# Designing a minibinder against a bacterial HTH arsR-type domain-containing protein

Our target is a bacterial HTH arsR-type domain-containing protein: MQIKAMASEVRMSVLRHLADAKKHFGHQWSADPEEFGVCMTLIAEAMDISQPTVSRHLDILKQAGFITVRKHQKWSYCKRDEAVIQDYLAWLQQQLSATA

We start from this 93-residue minibinder: GEWEEIYRSVKGNEDMDPEDGEVKMMRLVERVLDRRGVSEEKKREIHRLGKKVMSDFMDELDEGEGSLSSKEIHRIMMKYMRKLIDMIKEVLS

Backbone model:
């Protein structure tokens, strides 16, 4: 699940943009993009893709655990799960290196 | 004028999701500010006002505790949109 979630230029770009949410989404009015997350509409806009398409990508990232979705009223905010991402990176390094 | 056109474009779409409404309003305001050549300092002030107005809007929705119909939410949204437009006009005056 996690490997397939990372196998997309769009999903990698989403994760990179969310890694510096203040830079890319600092003008979000409804909530702080770093503390609360970034709404799907702004992510779709930044990726230059339709909202149904970005929703599918975000669902894939969410199911893999790389992002969390926080709801407040009618807004949905996406944020990176840094612990999950770090665990995945450590696991990947273990799988690909000849360590012991 | 241009502010009334922004207001009407959102008022006429009562089924608009509030998240989409926020982003549409923000983009329409940005287009007006760009056309007028507004300084970066004033753009930052208007951005701050947008955040304040959105905070107040969300607080009023929270007071309704999920009992508000889509029409009631739209009406409240239009109230705060009018307030924001008025505040922006003051900054630009």
């Amino acid at each position: 699940m996690q490997i397939k979630a990372m196998a997309s230029e769009v999903r990698m770009s989403v994760l990179r943009h969310l890694a510096d949410a203040k830079k890319h989404f600092g003008h979000q009015w409804s909530a702080d993009p770093e503390e609360f997350g970034v709404c799907m509409t702004l992510i779709a806009e930044a990726m230059d893709i339709s909202q149904p398409t970005v929703s599918r990508h975000l669902d894939i990232l969410k199911q893999a655990g790389f992002i969390t979705v926080r709801k407040h009223q009618k807004w949905s905010y996406c944020k990176r799960d840094e612990a999950v991402i770090q665990d995945y990176l450590a696991w990947l390094q273990q799988q690909l290196s000849a360590t012991a | 004028g241009e502010w009334e056109e922004i207001y009407r474009s959102v008022k006429g779409n009562e089924d608009m999701d509030p998240e989409d409404g926020e982003v549409k309003m923000m983009r329409l305001v940005e287009r007006v500010l760009d056309r007028r050549g507004v300084s970066e300092e004033k753009k930052r002030e208007i951005h701050r006002l947008g955040k304040k107005v959105m905070s107040d809007f969300m607080d009023e929705l929270d007071e309704g505790e999920g009992s508000l119909s889509s029409k009631e939410i739209h009406r409240i949204m239009m109230k705060y949109m009018r307030k924001l437009i008025d505040m922006i006009k003051e900054v630009l005056s």

Every structure and binding effect here is inferred by computation, and none is measured.

1. The short version for p.Met26Trp with p.Lys51Thr: likely worse binding than the starting design, our first parent. Binder helix 2 gains a bulky ring and helix 3 loses a positive charge. Neither design can be placed reliably on the target, so contacts offer no explanation. We keep the parent.

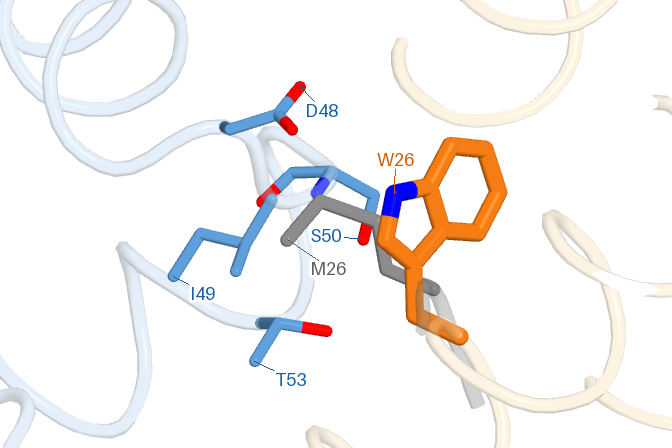
The p.Met26Trp site with target Asp48, Ile49, Ser50 and Thr53 in blue, the old side chain in gray and the new in orange, with the old binder laid onto the new pose. These views use one predicted model apiece and draw its polar contacts as dashes; a bond that most other predictions lack is treated as absent in the text.

2. Our calculations indicate that p.Glu19Lys, p.Arg27Glu and p.Asp62Arg together disfavor complex formation. Each reverses a charge, the first two on binder helix 2 and the third on helix 3. With the binding geometry still uncertain, we cannot say which matters, and none is kept.

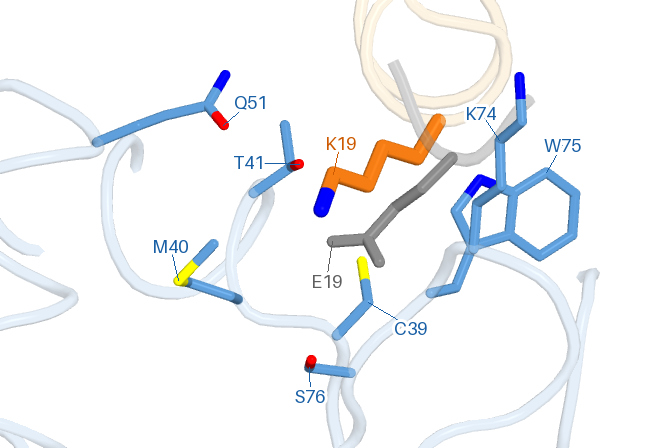
The p.Glu19Lys site with target Cys39, Met40, Thr41, Gln51, Lys74, Trp75 and Ser76.

3. Next we assess p.Glu22Gln alone. Predicted verdict: a loss. The substitution removes a negative charge from binder helix 2 while nearly preserving shape. The charge may therefore matter, but there is no trustworthy complex in which to find its partner. The parent stays.

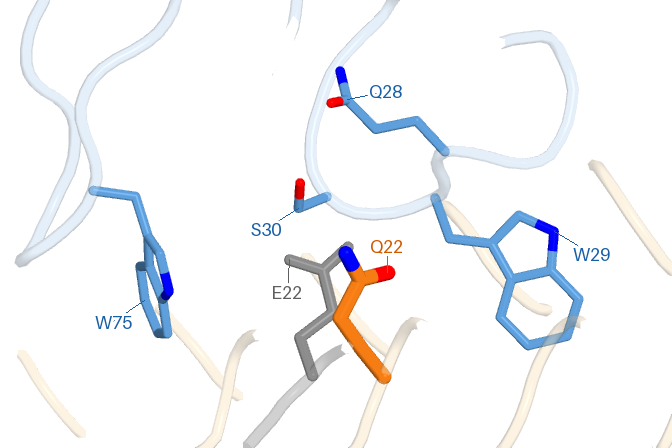
The p.Glu22Gln site with target Gln28, Trp29, Ser30 and Trp75.

4. Here p.Pro18Ile, p.Met26Tyr and p.Glu30His together lower predicted binding. All sit on binder helix 2, which gives up a rigid proline and takes on two aromatic rings. The binder again finds no dependable placement, so the cause remains open and we discard the set.

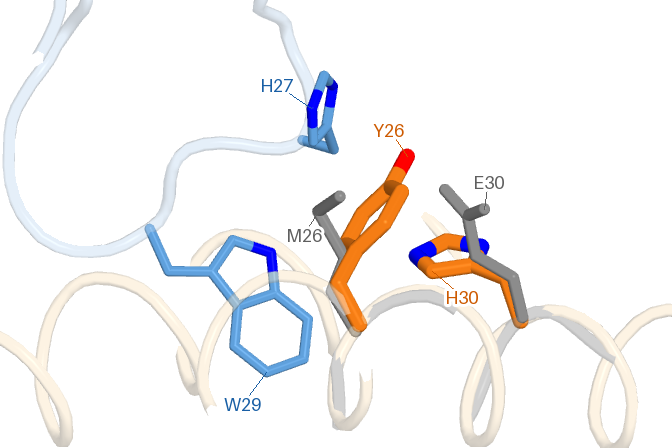
The p.Met26Tyr and p.Glu30His sites with target His27 and Trp29, the old binder laid onto the new pose.

5. Under p.Val29Ala and p.Leu84Lys, we expect interaction with the target to be disfavored. One shrinks a hydrophobic side chain on binder helix 2, and the other puts a charge in place of a leucine on helix 4. Poorer hydrophobic packing is plausible, though no reliable contacts confirm it. Neither is retained.

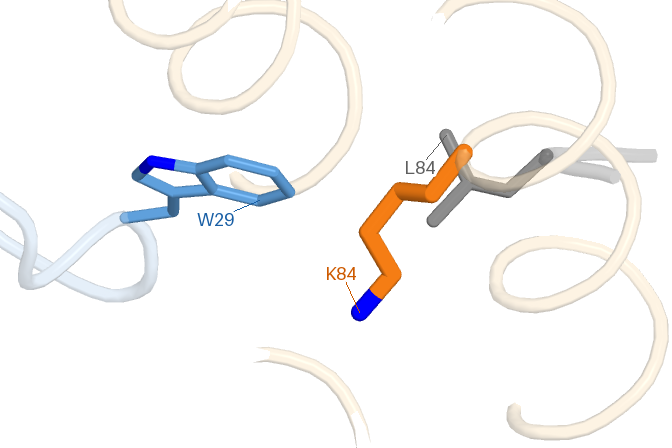
The p.Leu84Lys site with target Trp29.

6. With p.Glu30Tyr and p.Asp59Glu, predicted binding comes out stronger than for the parent. We now have an interface to read: Tyr30, on binder helix 2, lies against target Trp29 and hydrogen-bonds to it. Tyrosine suits a tryptophan neighbor, offering both a flat ring and a polar tip. Binder Glu59, on helix 3, makes no consistent target contact, so the tyrosine is the more visible explanation, though the two are not tested separately. Both go forward in the new parent.

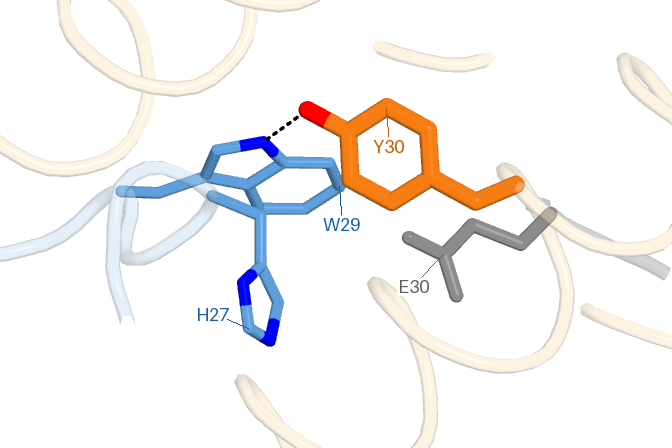
The p.Glu30Tyr site with target His27 and Trp29.

7. The short version for p.Ser70Asn: likely much better binding. On binder helix 4, serine has no regular partner on the target, whereas the longer asparagine hydrogen-bonds to target Lys74. Elsewhere, binder Ile73 now rests against target Lys74, and binder Met58 against target Gln73. Binder Glu22 gives up contacts with target Trp29 and Ser30 and settles against Trp75. The added reach seems to seat the binder more closely around this target loop. This design becomes the parent.

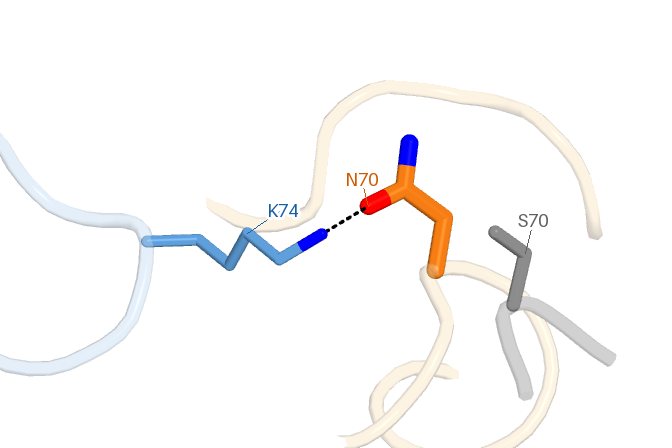
The p.Ser70Asn site with target Lys74.

8. Our calculations indicate that p.Glu22Gln, tried on this parent, strongly disfavors complex formation. Binder Glu22 both touches target Trp75 and hydrogen-bonds to it, but with glutamine the whole placement becomes uncertain. A neutral amide is generally a weaker acceptor than a carboxylate, and this parent may depend on that bond. Glutamate stays.

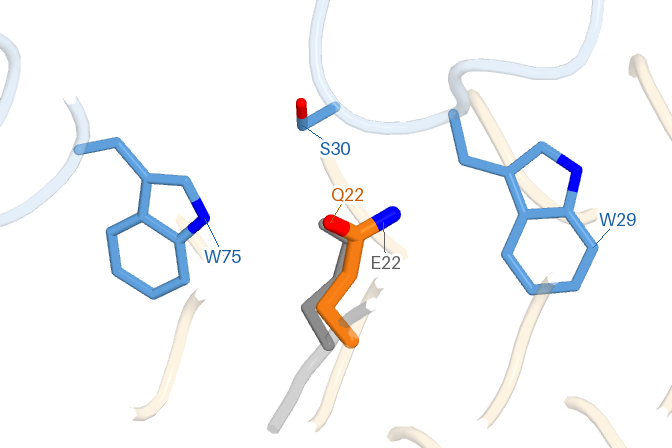
The p.Glu22Gln site with target Trp29, Ser30 and Trp75.

9. We assess p.His47Phe with p.Met54Gln, both on binder helix 3. Predicted verdict: a large loss. In the parent, His47 hydrogen-bonds to the backbone of target Gly26 and leans on target His27, while binder Met54 nestles among target Trp29, Ser30 and Trp75. The new design has no well-defined binding mode. Phenylalanine cannot make that hydrogen bond, and glutamine brings polarity between two tryptophans. Either could contribute, and we keep neither.

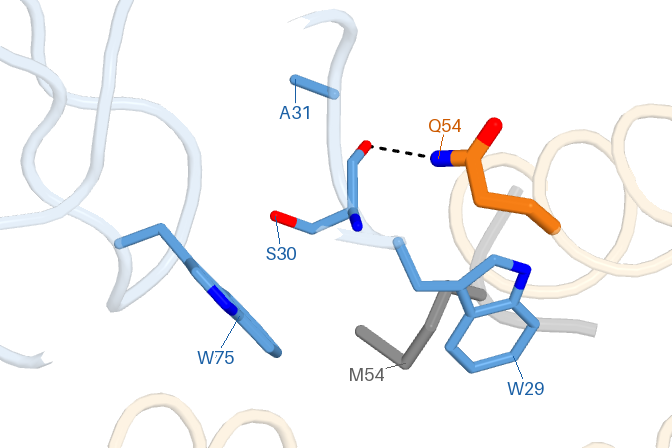
The p.Met54Gln site with target Trp29, Ser30, Ala31 and Trp75.

10. Here p.Pro18Ala with p.Glu22Phe sharply lowers modelled binding. On binder helix 2, Pro18 fits against target Lys74 and Trp75, and binder Glu22 bonds to that same tryptophan. Alanine offers less surface, and phenylalanine has no polar group. Together they probably undo the hold on target Trp75, although the new complex is too uncertain to inspect. The parent stands.

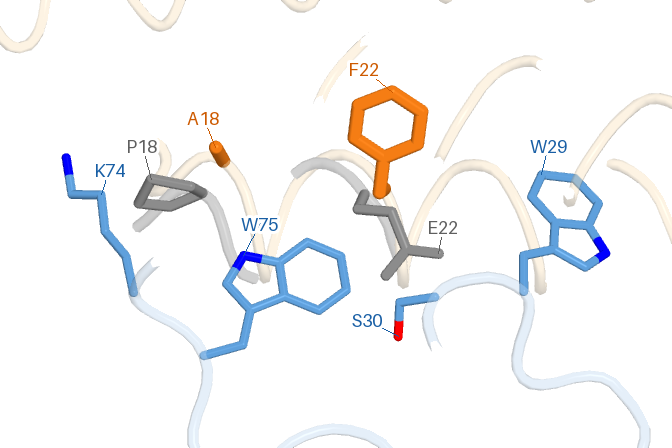
The p.Glu22Phe and p.Pro18Ala sites with target Trp29, Ser30, Lys74 and Trp75.

11. Under p.Asp17Asn and p.Met54Phe, interaction is predicted to be strongly disfavored. Binder loop residue 17 only grazes target Lys74 in either form. Binder Phe54 keeps methionine's contacts with target Trp29 and Ser30 but misses Trp75. Binder Glu22 also stops packing against target Trp75 and returns to bonding with Trp29 and Ser30, while binder Met58 loses target Gln73. The rigid ring may fit this space less well than flexible methionine. Both substitutions are dropped.

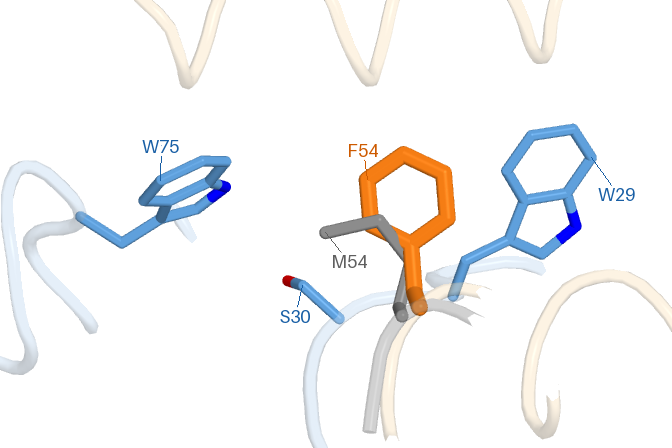
The p.Met54Phe site with target Trp29, Ser30 and Trp75.

12. With p.Leu61Ile, p.Asn70Ser and p.Met77Gly, computed binding comes out far weaker than for the parent. Ile61, on binder helix 3, still meets target Gln73. On helix 4, Ser70 loses the bond to target Lys74, and binder Gly77 loses methionine's contact with target Trp75. The packing gained in design 7 disappears too. Reversing that substitution is a likely contributor, though glycine may also loosen the helix. We keep the parent.

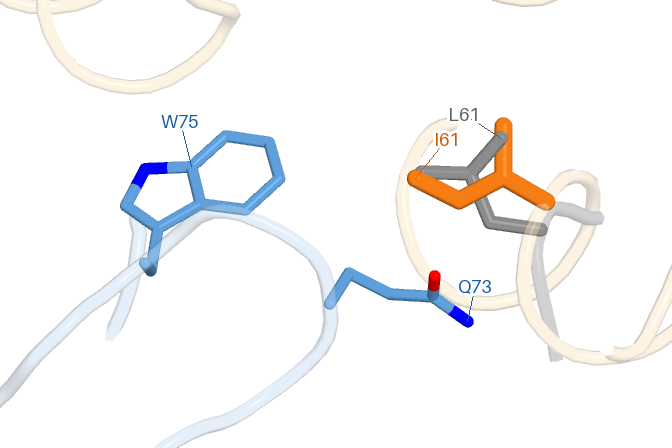
The p.Leu61Ile site with target Gln73 and Trp75.

13. The short version for p.Met26Glu, p.Met58Phe and p.Met77Leu: likely better binding. On binder helix 2, Glu26 keeps contact with target Gln28 and Trp29, loses His27 and Leu42, and adds a hydrogen bond to the Trp29 backbone. On helix 3, binder Phe58 retains target His72, Gln73 and Trp75 and also reaches Ser30. On helix 4, binder Leu77 gives up target Trp75. The new bond and broader ring may outweigh those losses, but we cannot divide the credit. All three enter the parent.

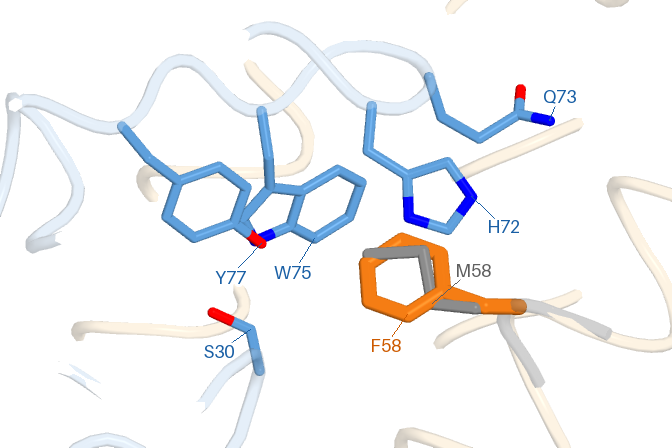
The p.Met58Phe site with target Ser30, His72, Gln73, Trp75 and Tyr77.

14. Our calculations indicate that p.Gly50Ser is about neutral toward complex formation. The added side chain on binder helix 3 turns a glancing contact with target Trp29 into packing. Meanwhile, target Trp75 gains binder Ile73 as a neighbor and loses binder Met54. These changes may simply cancel, and glycine stays.

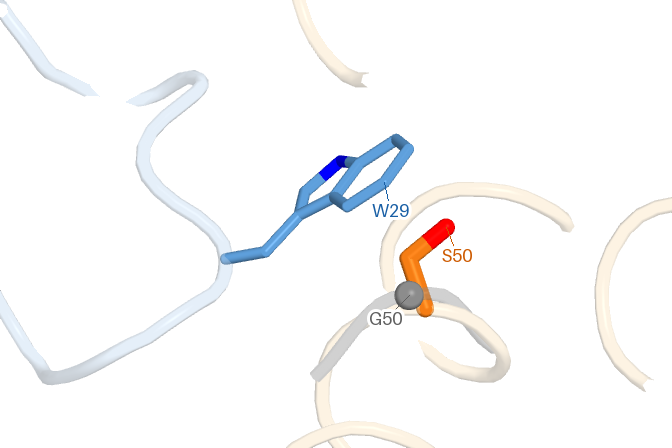
The p.Gly50Ser site with target Trp29.

15. We assess p.Glu4Asp, p.Asp20Ala and p.Glu22Gln. Predicted verdict: neutral. Binder residue 4, on helix 1, has no lasting target contact either way. On helix 2, Ala20 loses aspartate's hydrogen bonds to target Thr41 and Gln51. Binder Gln22 preserves both the bond and the packing with target Trp75, which binder Ile73 also joins. Recall designs 3 and 8: perhaps this parent tolerates the amide better, or perhaps the accompanying substitutions compensate. The parent is unchanged.

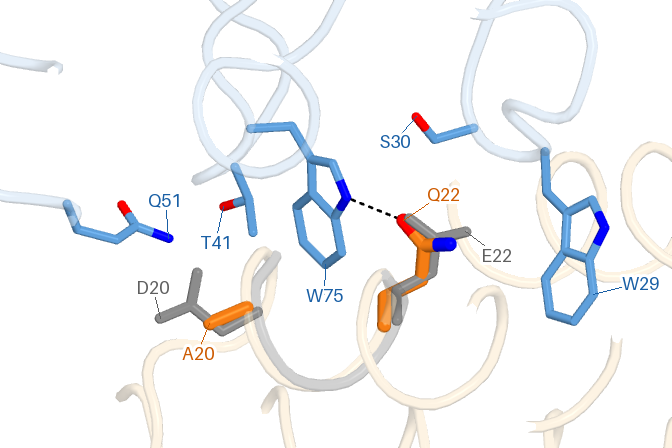
The p.Glu22Gln and p.Asp20Ala sites with target Trp29, Ser30, Thr41, Gln51 and Trp75.

16. Here p.Glu19Gln lowers predicted binding. Glu19, on binder helix 2, hydrogen-bonds to the backbones of target Met40, Thr41 and Ser76, and to the Thr41 side chain. Glutamine loses the Met40 and Thr41 backbone bonds, along with packing against target Cys39. Met40 and Thr41 begin a target helix, where exposed backbone NH groups typically welcome a negative charge, so the carboxylate is probably what matters. We retain it.

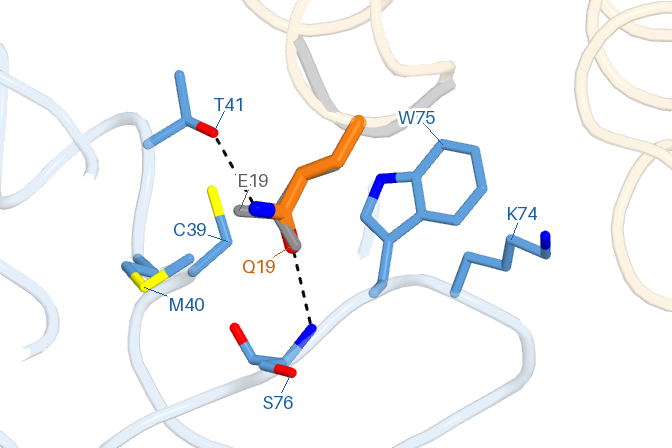
The p.Glu19Gln site with target Cys39, Met40, Thr41, Lys74, Trp75 and Ser76.

17. Under p.Glu19Arg and p.Asp62Ser, we expect interaction to be disfavored. Binder Arg19 still touches target Trp75, but trades glutamate's network for a bond to the target Lys74 backbone. On binder helix 3, Ser62 loses aspartate's bonds to target His72 and Gln73. Binder Pro18 also leaves target Trp75, and binder Asp20 and Glu22 lose their bonds to target Thr41 and Trp75, respectively. A long, positive side chain seems ill suited to the start of that target helix, though either substitution could contribute. Neither is kept.

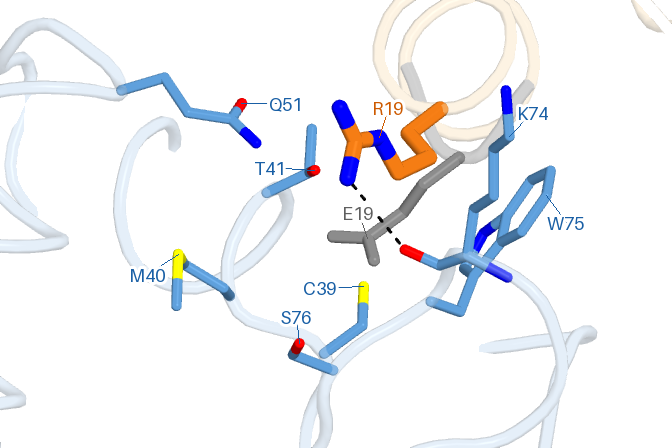
The p.Glu19Arg site with target Cys39, Met40, Thr41, Gln51, Lys74, Trp75 and Ser76.

18. With p.His47Phe and p.Gly66Arg, predicted binding comes out about equal to the parent's. Binder Phe47 loses the bond to target Gly26 but keeps target His27 and gains Trp29, while binder Tyr30 adds a bond to the target His27 backbone. Binder loop residue 66 has no settled target partner in either design. This apparent trade points toward p.Met54Gln as the larger problem in design 9, although the parents differ. We stay with the parent.

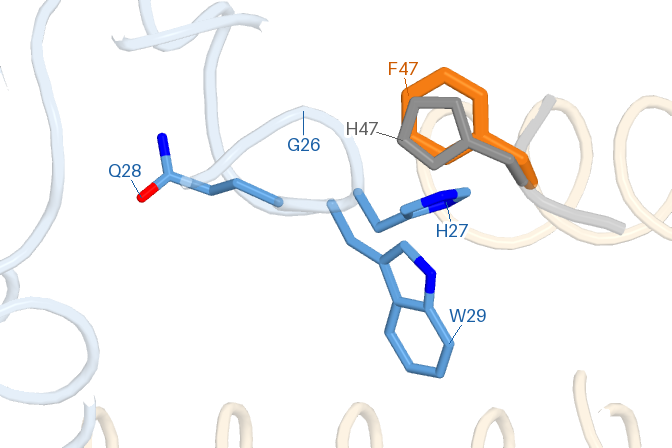
The p.His47Phe site with target Gly26, His27, Gln28 and Trp29.

The best overall is design 13, which carries p.Met26Glu, p.Glu30Tyr, p.Met58Phe, p.Asp59Glu, p.Ser70Asn and p.Met77Leu. It has a confidently modelled interface and is predicted to bind far better than the starting design.

Its sequence is: GEWEEIYRSVKGNEDMDPEDGEVKMERLVYRVLDRRGVSEEKKREIHRLGKKVMSDFFEELDEGEGSLSNKEIHRILMKYMRKLIDMIKEVLS

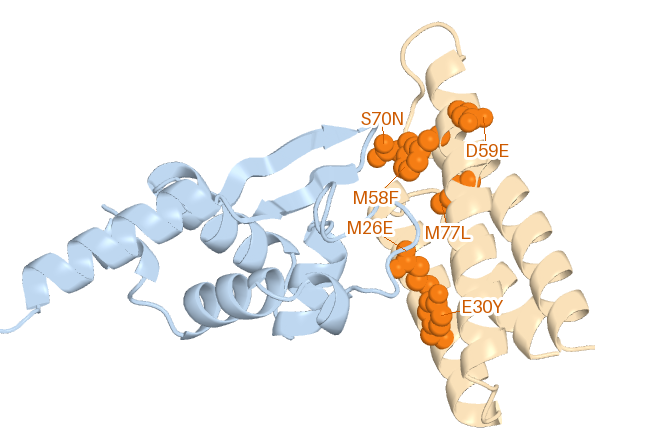
The whole final complex, with the target pale blue, the binder pale orange and the side chains that differ from the start as orange spheres.

So what does this target want? The predictions favor a binder that surrounds target Trp29 and Trp75 with hydrophobic surface and well-placed hydrogen bonds. On the binder, that means tyrosine at 30, flexible methionine at 54, proline at 18 and an acceptor at 22, most dependably glutamate. Binder Glu26 and Phe58 extend this patch, though their predicted benefit is seen only jointly with Leu77.

Around that center, the clearest preferences are for binder Glu19, at the start of the target helix bearing Met40 and Thr41, and binder Asn70, reaching target Lys74. Binder Asp62 adds bonds to target His72 and Gln73, and binder Arg27 forms a salt bridge with target Glu45, but neither is tested alone. Binder positions 20, 47 and 50 appear more forgiving.

The predictions argue against neutralizing or reversing the binder's charge at 19 and against shortening 70 to serine. On the evidence of combined substitutions, they also discourage glutamine or phenylalanine at 54, and phenylalanine at 22 paired with loss of Pro18.